The starting design is a 66-residue minibinder with two helices. The first lies across strands, loops and a helix of the target, a proteasome assembly chaperone family protein, while the far end of the second rests against a helix near the target's C-terminus. All structures and binding outcomes here are computed predictions, with no assay behind them.

Target sequence: MEGIQIYELKRMDLRGATVIDGFPSVGLVSSIVANYLINALNLTQIGIMDSVYFPTVALVRDGQPMNPVRIYAGPKQDERDQIVVFISEFQPPPNLIKAIASTVLDWAQDARCNLLVCPEGLIVDSKEDEGGDRQVEVYGIGSTDKTMDMIRKNNITVFEEGVITGVAGVLLNEGRKRDFDVITLLSEAHPDYPDARAAARAIEVIDKLLLHTELDARPLYEEAERIEMQLKSIHHQTEVAKKPSEPARPNMYG

Starting design: GRTPGHEESLRYFQRMLGVAERFLRELQAQAAEAGDSLDPHMAAVIEDLQRHVDNLRAFVRLWEAI

Computed backbone of the complex, before any changes:
Amino acid sequence: MEGIQIYELKRMDLRGATVIDGFPSVGLVSSIVANYLINALNLTQIGIMDSVYFPTVALVRDGQPMNPVRIYAGPKQDERDQIVVFISEFQPPPNLIKAIASTVLDWAQDARCNLLVCPEGLIVDSKEDEGGDRQVEVYGIGSTDKTMDMIRKNNITVFEEGVITGVAGVLLNEGRKRDFDVITLLSEAHPDYPDARAAARAIEVIDKLLLHTELDARPLYEEAERIEMQLKSIHHQTEVAKKPSEPARPNMYG
Amino acid sequence: GRTPGHEESLRYFQRMLGVAERFLRELQAQAAEAGDSLDPHMAAVIEDLQRHVDNLRAFVRLWEAI
């Protein structure tokens, strides 16, 4: 049975490119990163991913139909990585995650891409983040010795122990199995709202790794401040009303 | 004062909500046709998707307020 397929809408030479995983996840970190990169780098749509198992929906923007799972890329560059981004309004159910991840990696290998980078949220205890101008930590873990070298050389803290779920987790495992370079970047994030600060930190790390200081994350930090101020007010009121707090899993982040 | 980036993010989250709501309706229709023979795995997926929809509604409401 044909499960999941990628349809190329525009041919582009992607040999040596870096692929960014933008499937929705914790705090929508990967989604915010993907959307930011598409706009900041003026990437153009080159394909879609589709399946009989996906929702029966068309999205329409500016009078144009678009699929909920799409692929964007920029032209090949001499001095920085060529970037490919998967972006999705569709959060895959658990039973599709492995098939989606395999499809992404098969496609990246067939296109001769060099690297897959998966920004992801790492769930943290939100109480420690009430102290104003906190630093969001970003951790890294790679599928190969080369990716671990990249992480260490760029002074990214190594993710030593834990669980990475979803598309990002499967892509890391597949990368190890296939000896394909995959980096997961785990930015400390709140699962209960779109965490623009966590996304901004992930973007700064991506810029350091791939683009060498060409991205400006200030707009995301400004947006994060506005959201956090409003959330602190709302959260204060709901906490006074008392609600049992219950963590989902002790080591399940990602 | 919203920025263009803020408006783009809002519309992205609105699209995510629309997709999630449509998918939920599709799975609920399948569950209704299955009746008492509904696979417990599918029931769990529907429950998780309902929570996702509820979260996205809250996200959109928050983003609209700022």

Round 1 tries F59W in the second helix, where the binder's Phe59 sits against target Leu28, Asp192, Tyr193 and Pro194. Next to the starting design, the variant is predicted to bind far worse, and it is dropped. It cannot be placed reliably on the target, perhaps because the larger indole does not fit.

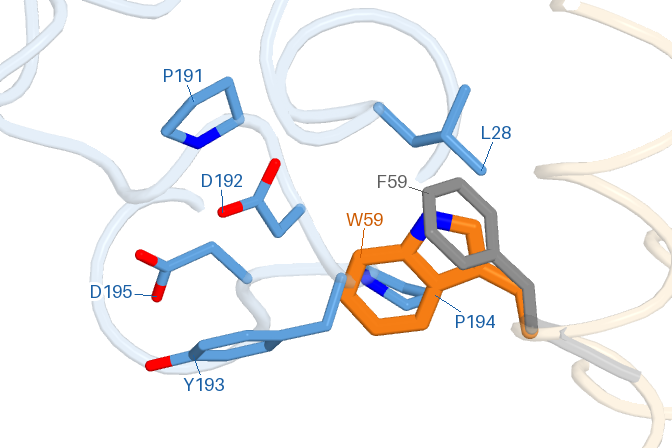
F59W laid onto the earlier pose, with the old side chain gray, the new one orange and target residues, including Leu28 and Pro194, blue. Each close-up shows one of several predicted models, with close polar atoms joined by dashes; the text goes by what most predictions agree on, which may be fewer bonds.

Round 2 makes V45Y in the same helix, where valine only grazes target Pro93. The computed binding call is a gain, and the mutation is kept. Tyrosine lies along target Pro92, Pro93 and Pro94 and hydrogen-bonds to the Gln91 backbone. Aromatic rings stack well on prolines, which probably helps.

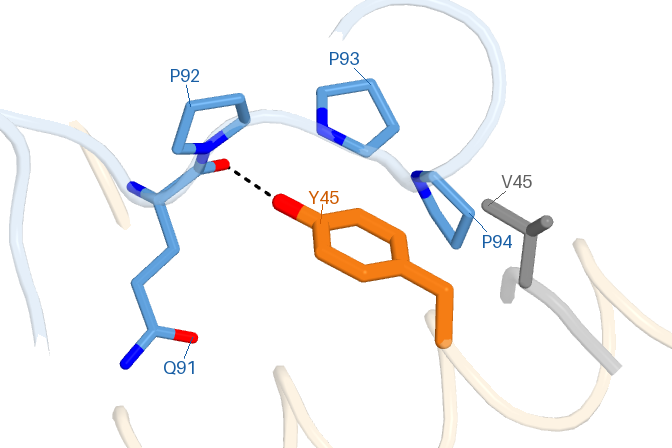
V45Y beside target Gln91 and Pro92 to Pro94.

Round 3, Y12F, removes a hydroxyl from a first-helix ring touching target Ser31, Asn35, Ile87 and Glu89. The prediction is a better binder, so it carries forward. Phenylalanine retains all but Glu89, suggesting that the hydroxyl costs more to bury than it returns.

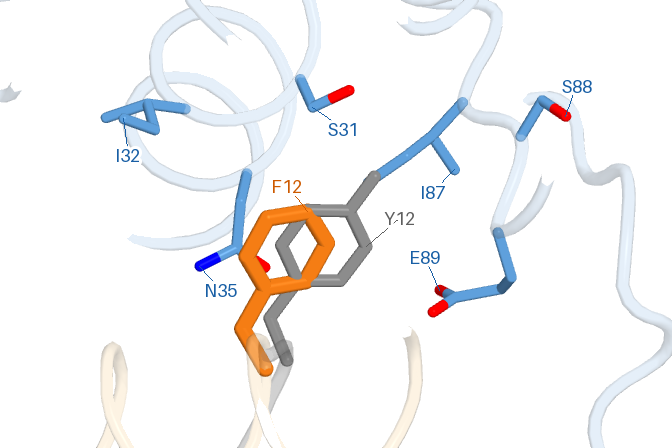
Y12F among target Ser31, Asn35, Ile87 and Glu89.

Round 4 tests G5F early in the first helix, where glycine brushes target Glu223. The mutation hardly moves predicted binding and is not kept. The ring reaches target Pro219, Leu220 and Glu223, with no evident benefit.

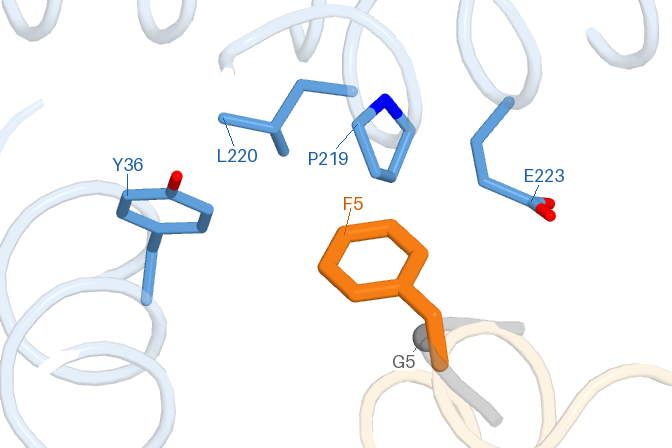
G5F near target Tyr36, Pro219, Leu220 and Glu223.

Round 5 pairs E26L with F59I. The binder's Glu26, in the first helix, hydrogen-bonds to the side chain and backbone of target Thr56, while its Phe59 meets target Tyr193, Pro194 and Ile227. With both mutations, binding is expected to be far worse, and neither stays. No dependable pose emerges. Lost hydrogen bonds, lost ring packing or both could be responsible.

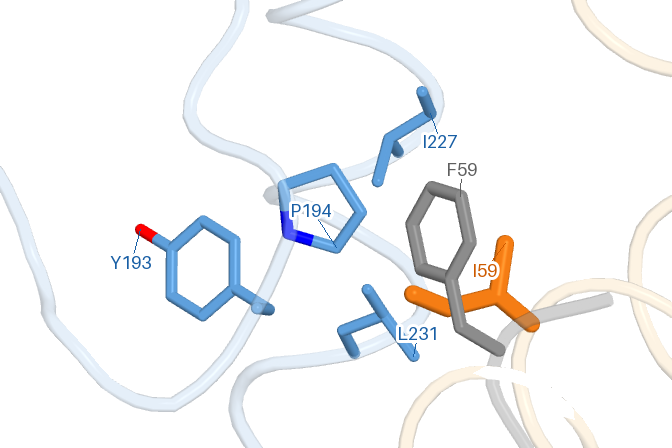
F59I near target Tyr193, Pro194 and Ile227.

Round 6 makes W63M late in the second helix, where tryptophan leans on target Glu223, Arg226 and Ile227. Next to the best design so far, the variant is modelled as binding better and takes its place. Methionine only skims Glu223, while the binder's Phe13 gains contact with target Leu28. Shedding bulk may let the helices settle more comfortably.

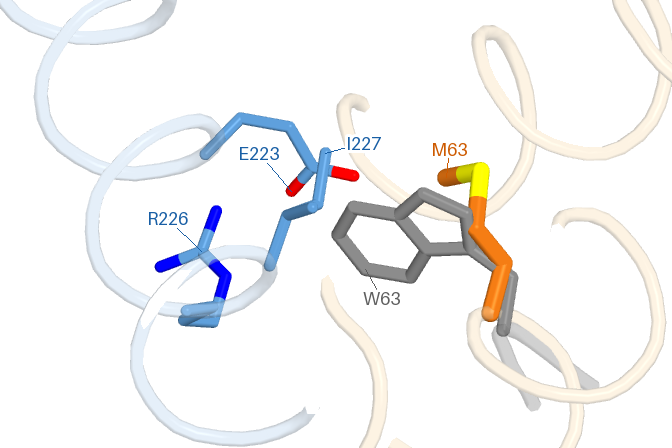
W63M facing target Glu223, Arg226 and Ile227.

Round 7, F23R, replaces a first-helix ring nestled among target Pro55, Phe90 and Pro93. The computed call is a large loss, so phenylalanine stays. Arginine scarcely reaches Phe90, and the binder's Glu26 loses its bond to the target's Thr56 backbone. A charge probably suits this nonpolar patch poorly.

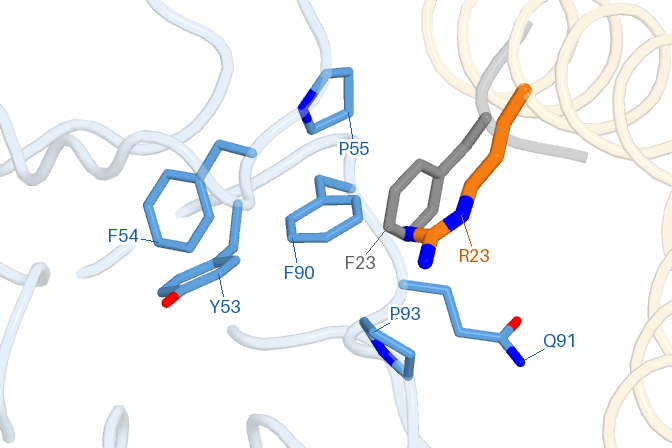
F23R among target Pro55, Phe90 and Pro93.

Round 8 tries R15Q in the first helix. The arginine touches target Leu59 and pairs with Glu89, but lies near the target's positive Arg61 and Arg70. The change is predicted to be neutral and is set aside. Glutamine retains the Leu59 contact, and relief from repulsion may offset the lost salt bridge.

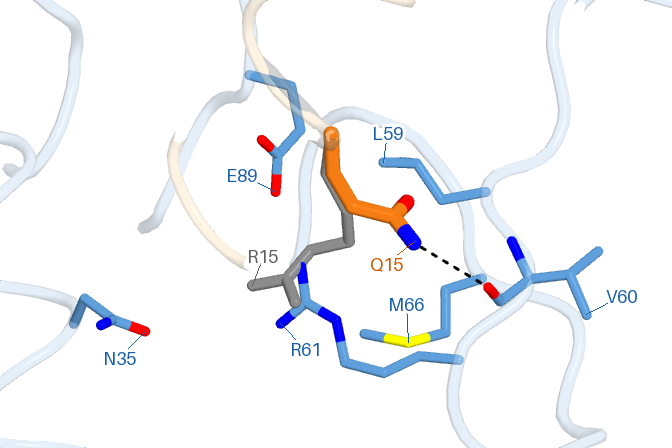
R15Q near target Leu59, Arg61 and Glu89.

Round 9 makes F13I, at a first-helix ring resting on target Leu28, Ile32 and Pro194. It leaves modelled binding about level and is not adopted. Isoleucine holds only Pro194, but neighbours may compensate, as the binder's Phe12 picks up target Ile32.

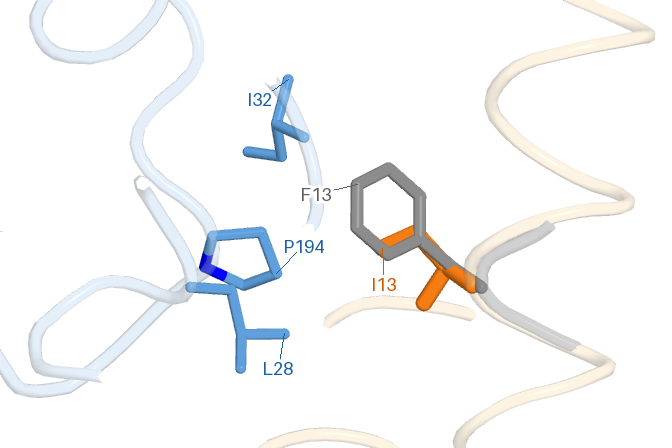
F13I beside target Leu28, Ile32 and Pro194.

Round 10 combines G5F and R15L. The binder's Gly5 has no lasting contact, and its Arg15 still sits by target Leu59, Glu89, Arg61 and Arg70. If both are made, the design is expected to bind better, and both carry forward. Phenylalanine covers target Tyr36, Pro219, Leu220 and Glu223, while leucine rests on Leu59 and Arg61. Nonpolar packing without charge repulsion is a plausible reason, though this round cannot divide the credit.

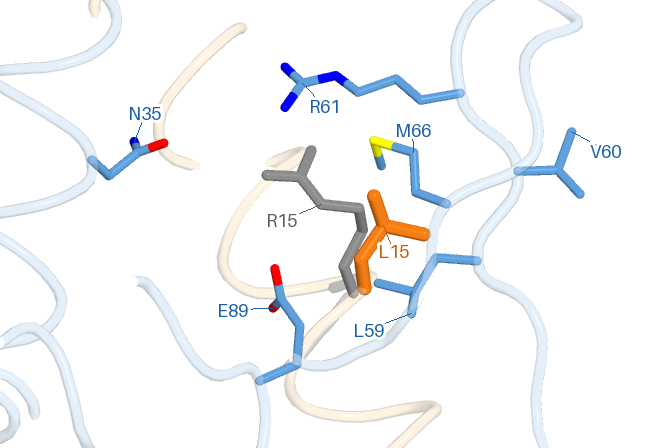
R15L near target Leu59, Arg61 and Glu89.

Round 11 joins F12Q with E26H. The binder's Phe12 contacts target Ser31, Asn35 and Ile87, and its Glu26 bonds to target Thr56. Against the best design so far, predicted binding is worse, and the pair is discarded. Glutamine hydrogen-bonds to Asn35 and the Ser31 backbone but leaves Ile87, and histidine finds no stable partner. Either mutation could account for the decline.

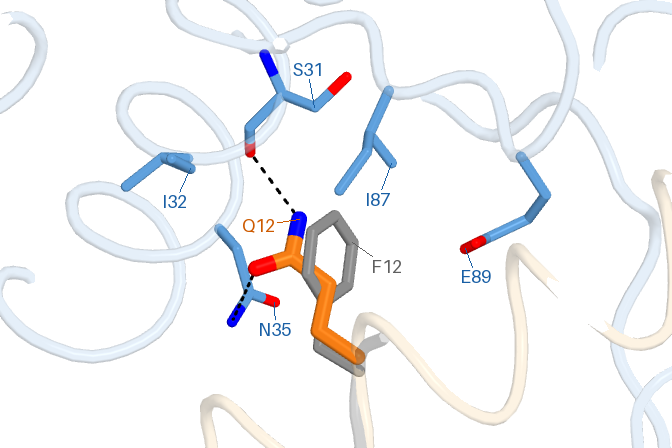
F12Q among target Ser31, Asn35 and Ile87.

Round 12, E8K, reverses the charge of a first-helix glutamate that hydrogen-bonds to target Asn39 and forms a salt bridge with Arg61. The computed call is no real change, and glutamate remains. Lysine merely brushes Asn39. New contacts from the second helix to target Gln91 and Asp192 may make up the difference.

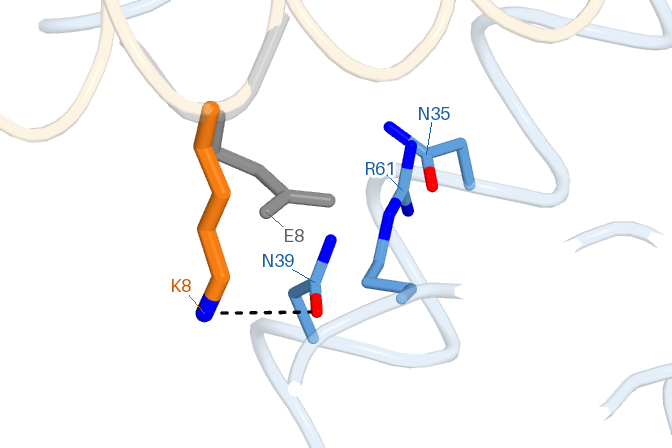
E8K beside target Asn35, Asn39 and Arg61.

Round 13 makes T3S and R11N. The binder's Thr3, in the opening loop, grazes target Arg226, and its first-helix Arg11 pairs with target Asp62 while lying against Arg61. The prediction is roughly neutral, so neither is kept. Serine has no consistent contact, and asparagine hydrogen-bonds to Arg61, possibly an even trade for the salt bridge.

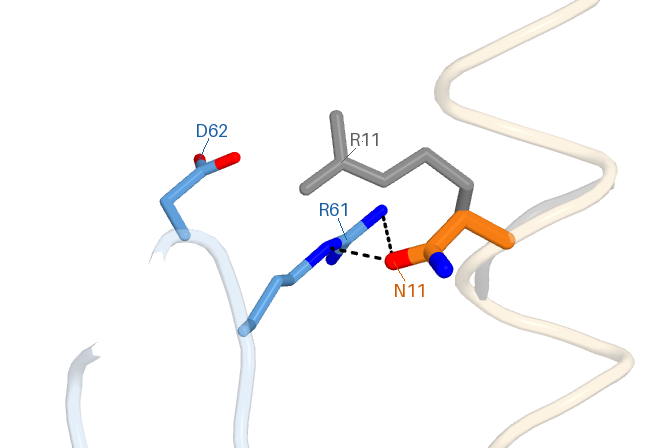
R11N facing target Arg61 and Asp62.

Round 14 tests F5D, removing the ring that covers target Tyr36, Pro219, Leu220 and Glu223. It does little to predicted binding, and phenylalanine is retained. Aspartate makes no lasting contact, but the binder's Thr3 takes up target Tyr36 and Pro219. The ring appears dispensable, which points to R15L as the likelier contributor in round 10.

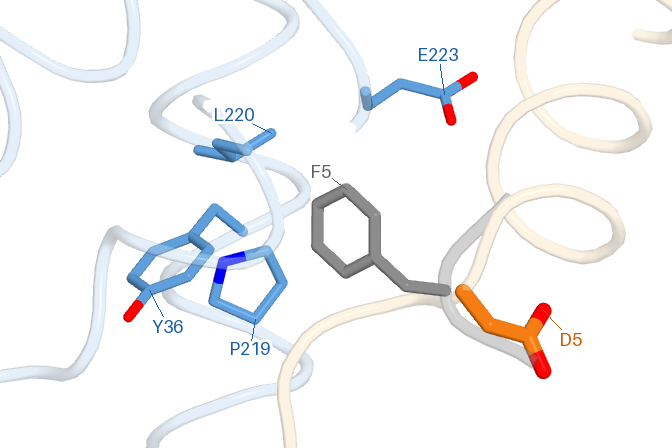
F5D near target Tyr36, Pro219, Leu220 and Glu223.

Round 15 tries H41I in the second helix, where histidine just reaches target Pro94. With this mutation the design is expected to bind about equally well, so histidine stays. Isoleucine sits more fully on Pro94, a contact perhaps too peripheral to matter.

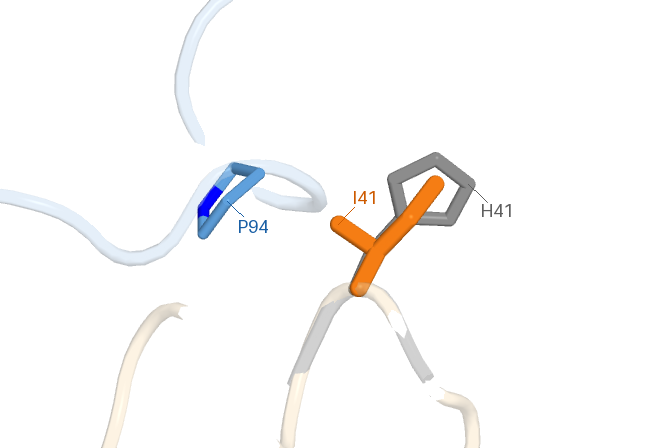
H41I beside target Pro94.

Round 16 makes R11H, replacing the binder arginine that lies against target Arg61 and pairs with Asp62. Next to the best design so far, the variant is predicted to bind about the same and is not kept. Histidine still touches Arg61, and losing both attraction and repulsion may cancel out.

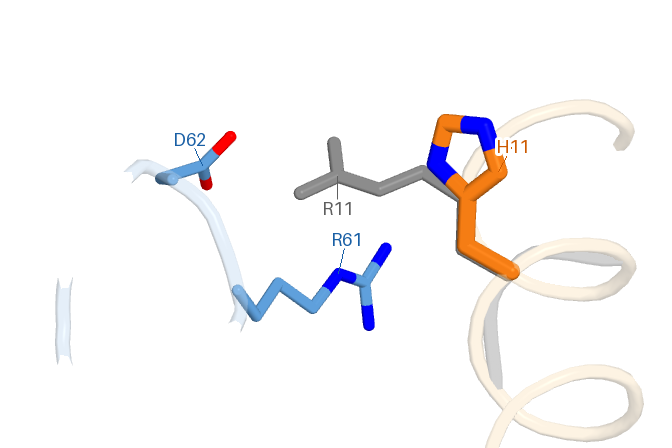
R11H facing target Arg61 and Asp62.

The best design overall comes from round 10 and carries G5F, Y12F, R15L, V45Y and W63M. It is predicted to bind far better than the start, with a confidently modelled interface.

Final design: GRTPFHEESLRFFQLMLGVAERFLRELQAQAAEAGDSLDPHMAAYIEDLQRHVDNLRAFVRLMEAI

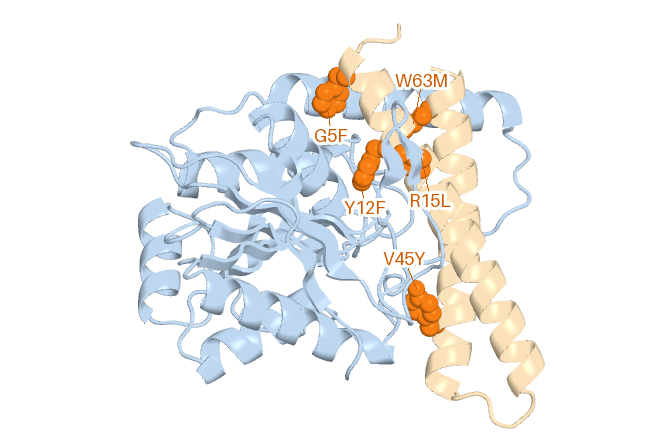
The final complex, with the target pale blue, the binder pale orange and side chains that differ from the start as orange spheres.

The predictions favor a largely nonpolar binding face with well-fitted rings. On the binder, that means Phe23 against target Pro55, Phe90 and Pro93, Tyr45 along the target's Pro92 to Pro94, Phe59 by target Pro194, and phenylalanine over tyrosine at position 12. They also favor methionine over tryptophan at 63 and, probably, leucine at 15 beside target Leu59 and Arg61. The binder's Glu26 seems worth keeping for its hydrogen bonds to target Thr56, although it is only ever changed alongside another residue.

Binder positions 3, 5, 8, 11, 13 and 41 tolerate the substitutions tried, and extra contacts there need not improve predicted binding. The changes to avoid are arginine at 23, tryptophan at 59, and replacing Glu26 together with the ring at 12 or 59.